# Editing a minibinder against a DUF3858 domain-containing protein

The target is a DUF3858 domain-containing protein from Chitinophagaceae, and the binder is an 87-residue minibinder.

Target sequence: MEDLIKETKKRYSFPINIKNEFLDSLNKLENPVSIGYDIAFDFDDQDIVYLNPMFAEATTKNPFSAAERRYPVEMPFKISENYVLNMDIPKGYKVDELPKSARVRLNESDGMFEYLISADDKKIMLNCKINLNKATFPAEDYQSLREFFGYVIKKQSEQIVLKKIK

Starting binder: MKKKKIIYDDGDGLEVYELDEDDEAFRELEQLKEAFDEIEKEGGSKSIKLDGDEFIFPPTNKDDDDDDDNHLTFVYIYRTYSPRRRR

Backbone model:
Amino acid sequence: MEDLIKETKKRYSFPINIKNEFLDSLNKLENPVSIGYDIAFDFDDQDIVYLNPMFAEATTKNPFSAAERRYPVEMPFKISENYVLNMDIPKGYKVDELPKSARVRLNESDGMFEYLISADDKKIMLNCKINLNKATFPAEDYQSLREFFGYVIKKQSEQIVLKKIK
Amino acid sequence: MKKKKIIYDDGDGLEVYELDEDDEAFRELEQLKEAFDEIEKEGGSKSIKLDGDEFIFPPTNKDDDDDDDNHLTFVYIYRTYSPRRRR
Repeated sequence: MEDLIKETKKRYSFPINIKNEFLDSLNKLENPVSIGYDIAFDFDDQDIVYLNPMFAEATTKNPFSAAERRYPVEMPFKISENYVLNMDIPKGYKVDELPKSARVRLNESDGMFEYLISADDKKIMLNCKINLNKATFPAEDYQSLREFFGYVIKKQSEQIVLKKIK
Repeated sequence: MKKKKIIYDDGDGLEVYELDEDDEAFRELEQLKEAFDEIEKEGGSKSIKLDGDEFIFPPTNKDDDDDDDNHLTFVYIYRTYSPRRRR
């Protein structure tokens, strides 16, 4: 458990406290693996704050980095990722901008990326899903796969803008 | 006449939509909000089913926080993976 917390902290470029970190369902086969944690940190006393709501969990490298591919894509598993953020809006700030919510479909039904974000007066909620419904794709689908993850990376790099009240 | 979808044709089978808060997909976000509200009020772990998958959410201990405390931000990050089926 302590090793998991240390590993998670290493992915952050600023000081954080991690509480209630858990790893659930290392059962194989049909159970998904879940990782969750709470983080706490102080905001700077700045007039404008930019914050990536994916924090350290954004996809930053395209798994399909080659410009072209002549062979089928074969992955060890179907990708199914679901990220959920439930964040308090920092005291003394308001949400000035949120990224736009979006959905991307790959080949109609071969994959889906969904980025849903909203805020009320107190909280920001983000639910972000990445699904590929196949683990094997023909070589002719490679460019679409590459562009799909290109969009994921671009979307997951977008930031919330918080402004100081008054 | 408000359009809820924008489709980008990049020639290789991607369809990209911008979503308004009226989209049906936001029902899942509202379910997540309700689940977190229950966890914060009741304490304890909670399991929720989304799209047939079961997610386990940890307790939130805001009441247990005895620090100087208005500087804490609580963020839940919940990520799951599904193994592929072999055939």

The site spans several target strands and an adjoining helix. Binder strand 2 pairs with the target strand bearing R103 and R105, next to helical residues S144 to Y151. Binder helix 1 lies over target L116 and M125, while binder strand 5 runs between the target strands bearing I35 and V84.

Nothing here is measured: all structures and effects come from computational prediction. Each step edits the incumbent, the best design so far, and is compared with it.

## Step 1: F26->A, F36->K, I56->F

Together, these edits are predicted to reduce affinity. In helix 1, F26 rests on target S101 and L116, and F36 covers target V84, N86 and M125. Alanine and lysine only graze the target. F56 in strand 4 gains packing against target F22, but this probably cannot repay the loss of both helix rings. The starting design remains the incumbent.

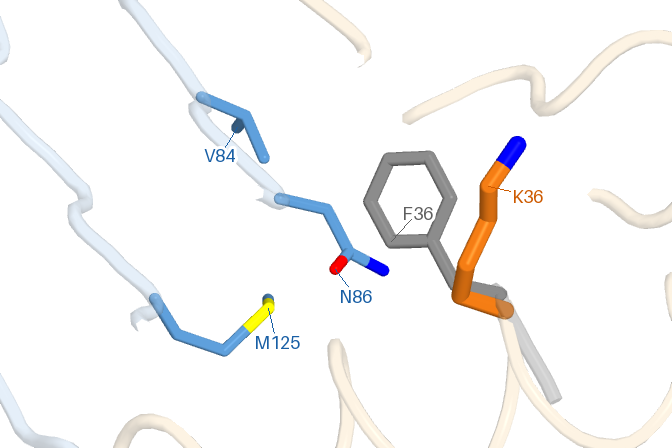
F36->K beside target V84, N86 and M125, with the old side chain gray, the new one orange and target residues blue. In every panel, a dashed line is a polar contact in that particular model; the description keeps to bonds found in a majority of the models.

## Step 2: L14->T, F26->L, E40->K

Once these edits are made, the modelled interaction is undermined, and they are dropped. In strand 2, T14 trades leucine's packing on target L106, E147 and F148 for a hydrogen bond to the target S144 backbone. L26 keeps target L116 but loses S101. E40->K turns a salt bridge from helix 1 to target K123 into a like-charge pairing. Any of these could contribute.

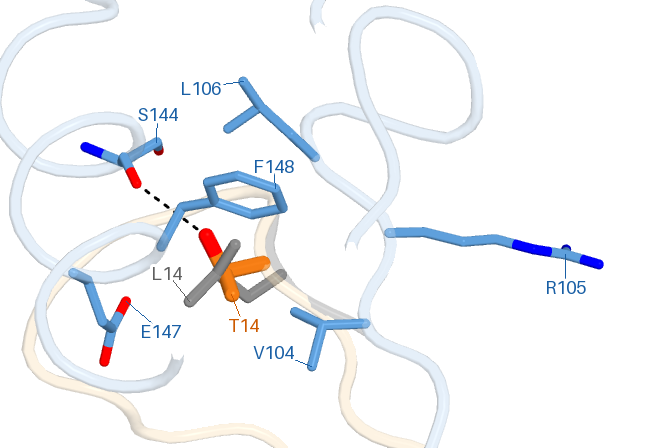
L14->T near target L106, S144, E147 and F148.

## Step 3: F26->P, F36->L, F74->L

This variant is the weaker predicted binder and is set aside. P26 touches only target L116, and proline may also strain the helix. L36 retains target N86 but leaves the nonpolar V84 and M125. In strand 5, L74 meets target D38, where phenylalanine made only glancing contacts. Shrinking the helix rings again looks costly, though neither is tested alone.

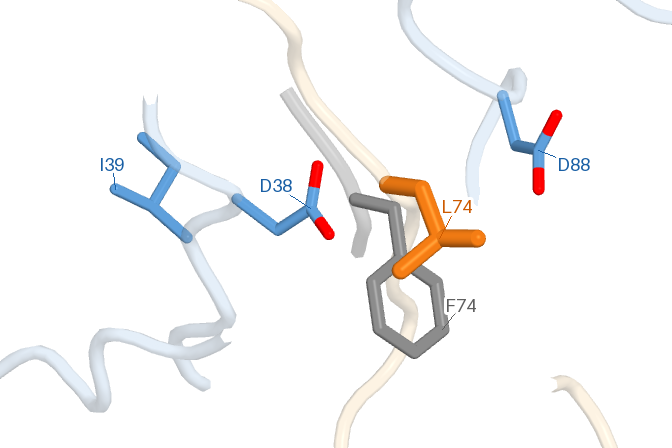
F74->L near target D38, I39 and D88.

## Step 4: E28->R, N61->G, P83->F

In the prediction, this combination seems to help. E28 in helix 1 bridges to target K129 but sits near the like-charged E114. Arginine reverses both relationships and adds a hydrogen bond to target N127, while binder D53 now pairs with K129.

In the loop, N61 hardly engages the target, whereas the backbone of G61 bonds to target D38, perhaps thanks to glycine's flexibility. F83 in strand 5 packs against target V33 and F77, where proline made little contact. The credit cannot be divided, and all three edits enter the new incumbent.

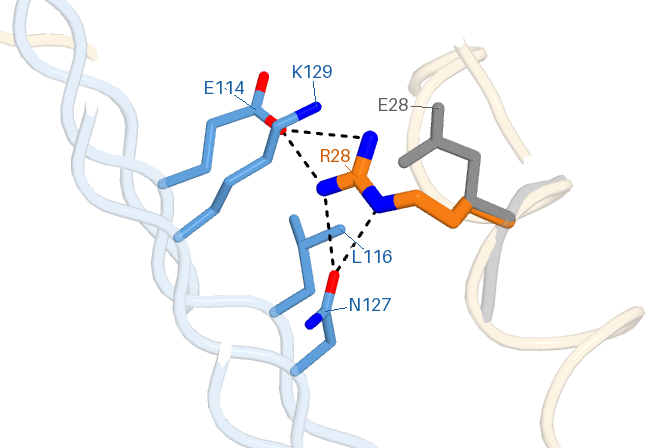
E28->R among target E114, L116, N127 and K129.

## Step 5: P59->N, G61->D, Y81->I

These changes decrease the binder's computed affinity, so the incumbent stands. The loop loses its backbone hydrogen bonds from P59 to target N20 and from G61 to target D38, an acid that may repel the new aspartate. In strand 5, I81 keeps tyrosine's backbone pairing with target V33 and its contact with E81, but no longer packs on V33.

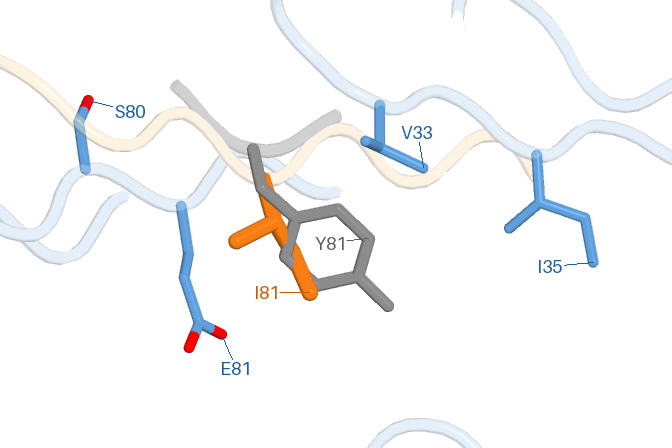
Y81->I beside target V33, I35 and E81.

## Step 6: H71->D, F74->I, T80->S

The predicted effect of this set is affinity-reducing, and it is not kept. Loop position 71 contributes little with either residue. In the incumbent, F74 lies against target K19 and A40, and isoleucine reaches only A40. S80 gives up threonine's packing on target N82 and its hydrogen bond to the V33 backbone. Strand 5 stays paired at both positions, which suggests that side-chain fit matters too.

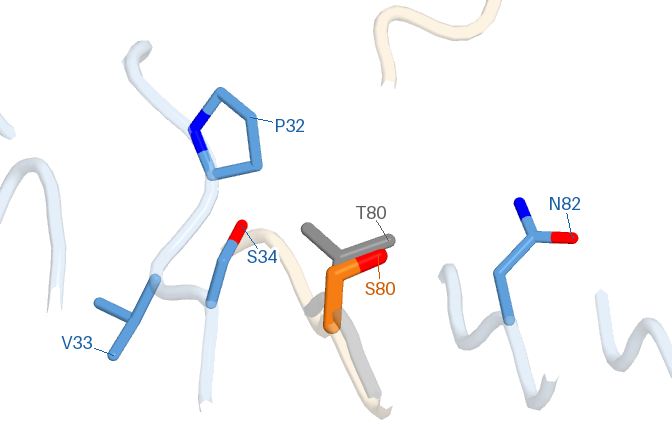
T80->S near target V33, S34 and N82.

## Step 7: D12->N, Y81->I

With these edits, the modelled interaction is strengthened. Loop residue D12 sits near target E147, acid against acid. Asparagine removes that repulsion and hydrogen-bonds to target S144 and the E140 backbone. Nearby, binder Y8 and D10 gain bonds to target E147 and S144.

I81 again sheds its packing on target V33 while preserving the strand pairing. N12 is therefore the likelier source of the gain, although it is not isolated. Both edits are carried forward in the new incumbent.

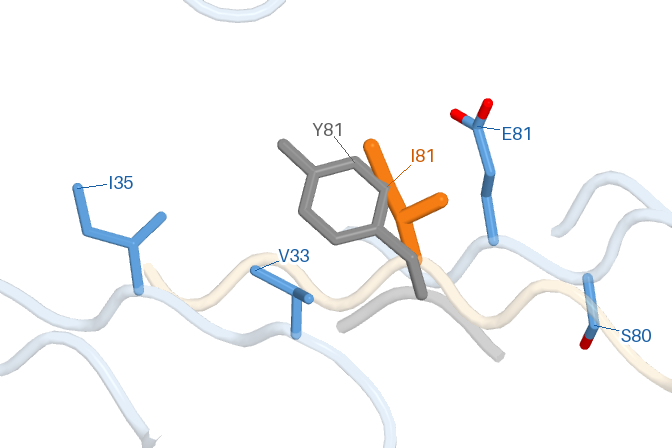
Y81->I with target V33, S80 and E81.

## Step 8: E15->I, R84->K

Built from the new incumbent, this variant is predicted to bind about equally well. Position 15 in strand 2 pairs with target R105, and position 84 in strand 5 with target K78. Both use backbone hydrogen bonds, which survive the substitutions and plausibly explain the tolerance. The incumbent is retained.

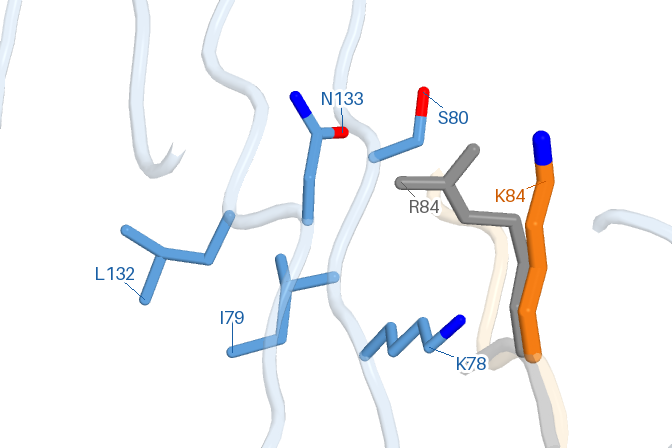
R84->K near target K78, I79 and S80.

## Step 9: F55->Y, L72->F, R84->L

These edits seem to hurt predicted binding and are discarded. Locally, each adds something. Y55 in strand 4 keeps its packing and hydrogen-bonds to target N82. Loop residue F72 spreads from target F41 onto A40 and D42, and L84 packs on target K78. However, binder D53, F57 and P58 lose contacts with target N82, V84 and G36, respectively, so the gains may come at their neighbours' expense.

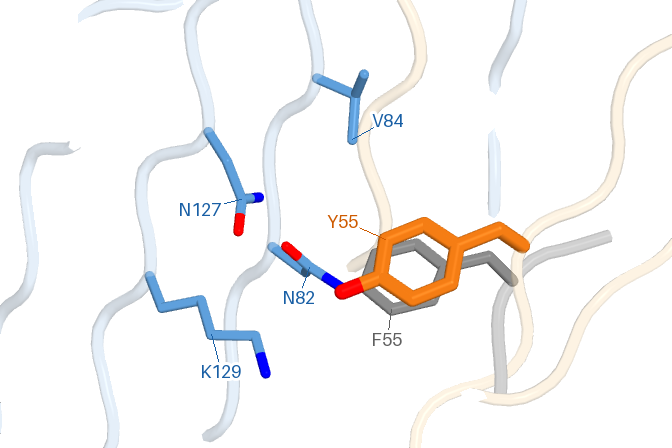
F55->Y near target N82, V84, N127 and K129.

## Step 10: F74->I, S82->A

This pair of strand 5 edits lowers computed affinity, leaving the incumbent in place. A82 keeps its backbone pairing with target S80 and adds contact with P32. I74 again loses target K19, and binder P58 and P59 slip off target G36 and F22. The missing ring is a plausible cause, as it offers a broad face to lysine's aliphatic stem.

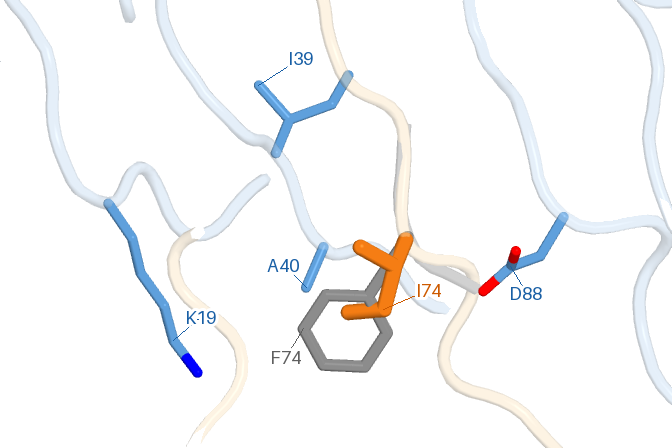
F74->I beside target K19, A40 and D88.

## Step 11: T73->M, Y78->N, T80->S

The prediction marks this set as affinity-reducing, and it is dropped. M73 reaches target F55 and M87 but loses P90 and the backbone pairing with target F41. N78 surrenders tyrosine's packing on target S34 and V84, along with its backbone bond to V84. S80 loses its pairing with target N82. Strand 5 appears to loosen along its length.

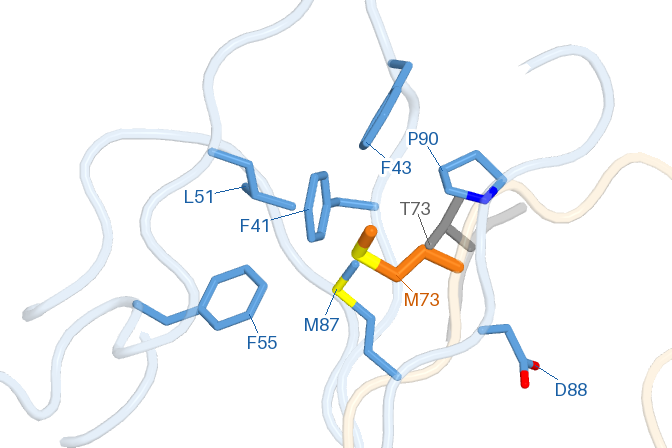
T73->M among target F41, F55, M87 and P90.

## Step 12: K4->R, T60->I

After these loop edits, the modelled interaction is weaker, and neither is kept. R4 makes no lasting contact, where lysine sat near target R103. I60 lacks the hydroxyl that bonds to target D38 and also loses the backbone bond to N20. Binder D10 and N12 lose bonds to target S144 as well, an effect that the local contacts do not explain.

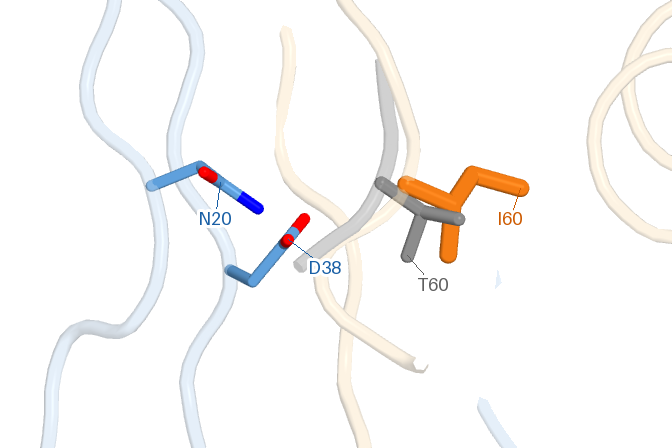
T60->I beside target N20 and D38.

## Step 13: G11->E, Y17->E, F74->I

This variant is predicted to be a far weaker binder and is set aside. Loop position 11 has no stable target contact before or after. In strand 2, Y17 lies against target R103 and R105, an arrangement that suits an aromatic ring. Glutamate keeps the backbone pairing and forms a salt bridge with R103, but forfeits the packing. I74 once more loses target K19.

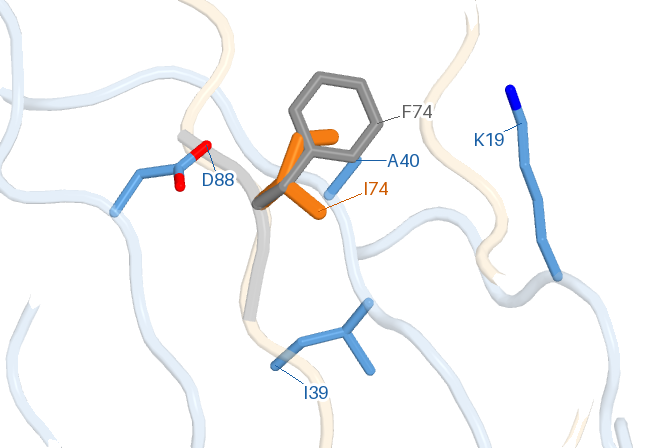
F74->I near target K19, I39 and A40.

## Step 14: L19->T, R79->T

These changes seem to hurt predicted binding badly, so the incumbent stands. L19, just beyond strand 2, packs against target S101, A102 and R103. R79 in strand 5 forms salt bridges with target E57 and E81. Each threonine keeps only the backbone pairing, presumably being too short and polar to replace leucine, and lacking arginine's reach and charge.

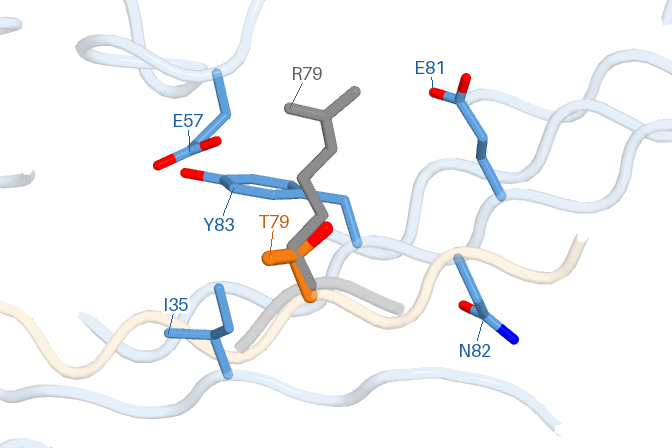
R79->T near target I35, E57 and E81.

## Step 15: Y17->E, F74->I

The pair sharply decreases computed affinity and is dropped. The edited residues behave as in step 13, so G11->E is not needed for a large loss. Since F74->I accompanies milder losses in steps 6 and 10, Y17->E probably adds much of the damage. A salt bridge to target R103 appears to be a poor substitute for a ring across both arginines.

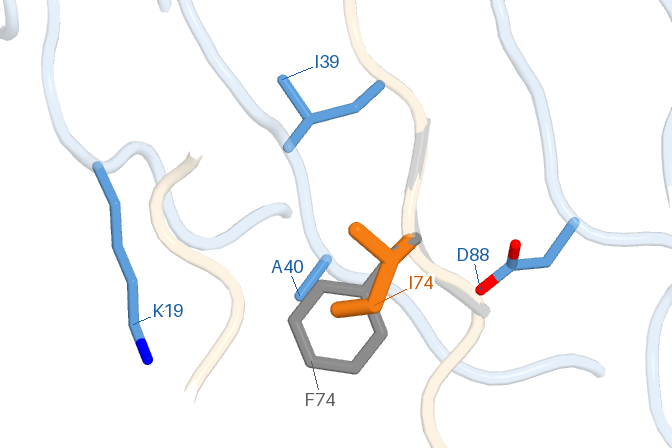
F74->I with target K19, I39, A40 and D88.

## Step 16: F55->Y, K62->L

These edits are predicted to be affinity-reducing and are not adopted. Loop residue L62 packs on target K19 and escapes the like-charged K123, but loses lysine's salt bridge to D88. Y55 again bonds to target N82 while binder D53, F57 and P58 lose the same contacts as in step 9. The hydroxyl may displace D53 and shift strand 4.

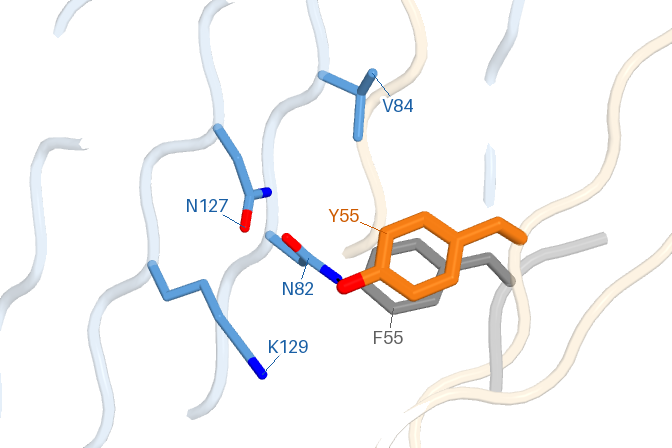
F55->Y beside target N82 and V84.

## Step 17: K33->M, R79->Q

Once these edits are made, the modelled interaction is undermined, and the incumbent stays. M33 in helix 1 still packs on target M125 but cannot bridge to D120. Q79 keeps its backbone pairing with target I35 yet, like threonine, loses E57 and E81. Both edits remove a positive charge facing target acids, a likely reason for the decline.

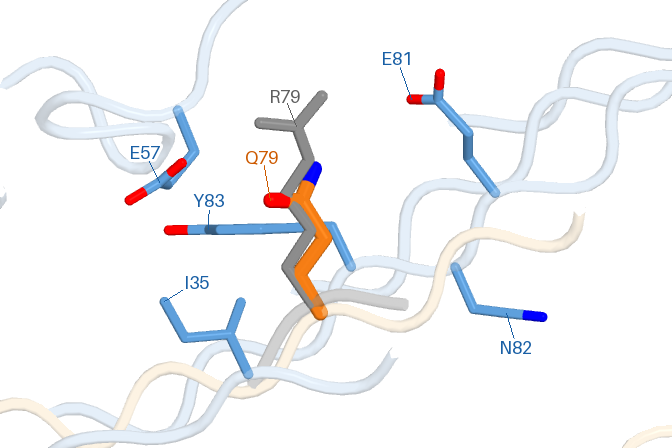
R79->Q with target I35, E57 and E81.

## The resulting design

The best design is the incumbent from step 7, carrying D12->N, E28->R, N61->G, Y81->I and P83->F. It is predicted to bind far better than the start, with a confidently modelled interface.

Final binder: MKKKKIIYDDGNGLEVYELDEDDEAFRRLEQLKEAFDEIEKEGGSKSIKLDGDEFIFPPTGKDDDDDDDNHLTFVYIYRTISFRRRR

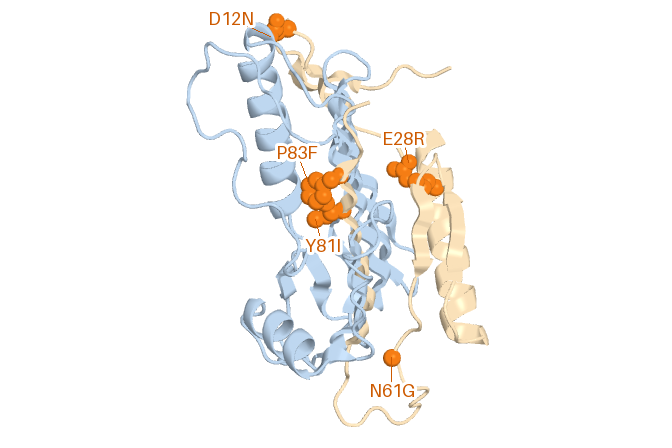
The whole final complex, with the target pale blue, the binder pale orange and side chains that differ from the start as orange spheres.

## What this target wants from a binder

The predictions favor backbone pairing through binder strands 2 and 5, reinforced by large side chains, although grouped edits make each assignment an inference. Aromatic rings suit binder position 17 against target R103 and R105, positions 26 and 36 over L116 and M125, position 74 against K19, position 78 against V84 and position 83 against F77. Leucine suits binder positions 14 and 19.

They also favor matched polar groups: binder R79 facing target E57 and E81, R28 facing E114, K33 facing D120, K62 facing D88 and E40 facing K123. Neutral N12 suits the acidic target helix, and binder T60 and G61 suit target D38. Binder positions 15 and 84 tolerate at least some substitution.

The predictions argue against shrinking the packed side chains, stripping paired charges or loosening strand 5. They also disfavor new polar contacts that cost existing ones, as with glutamate at binder position 17 or tyrosine at 55.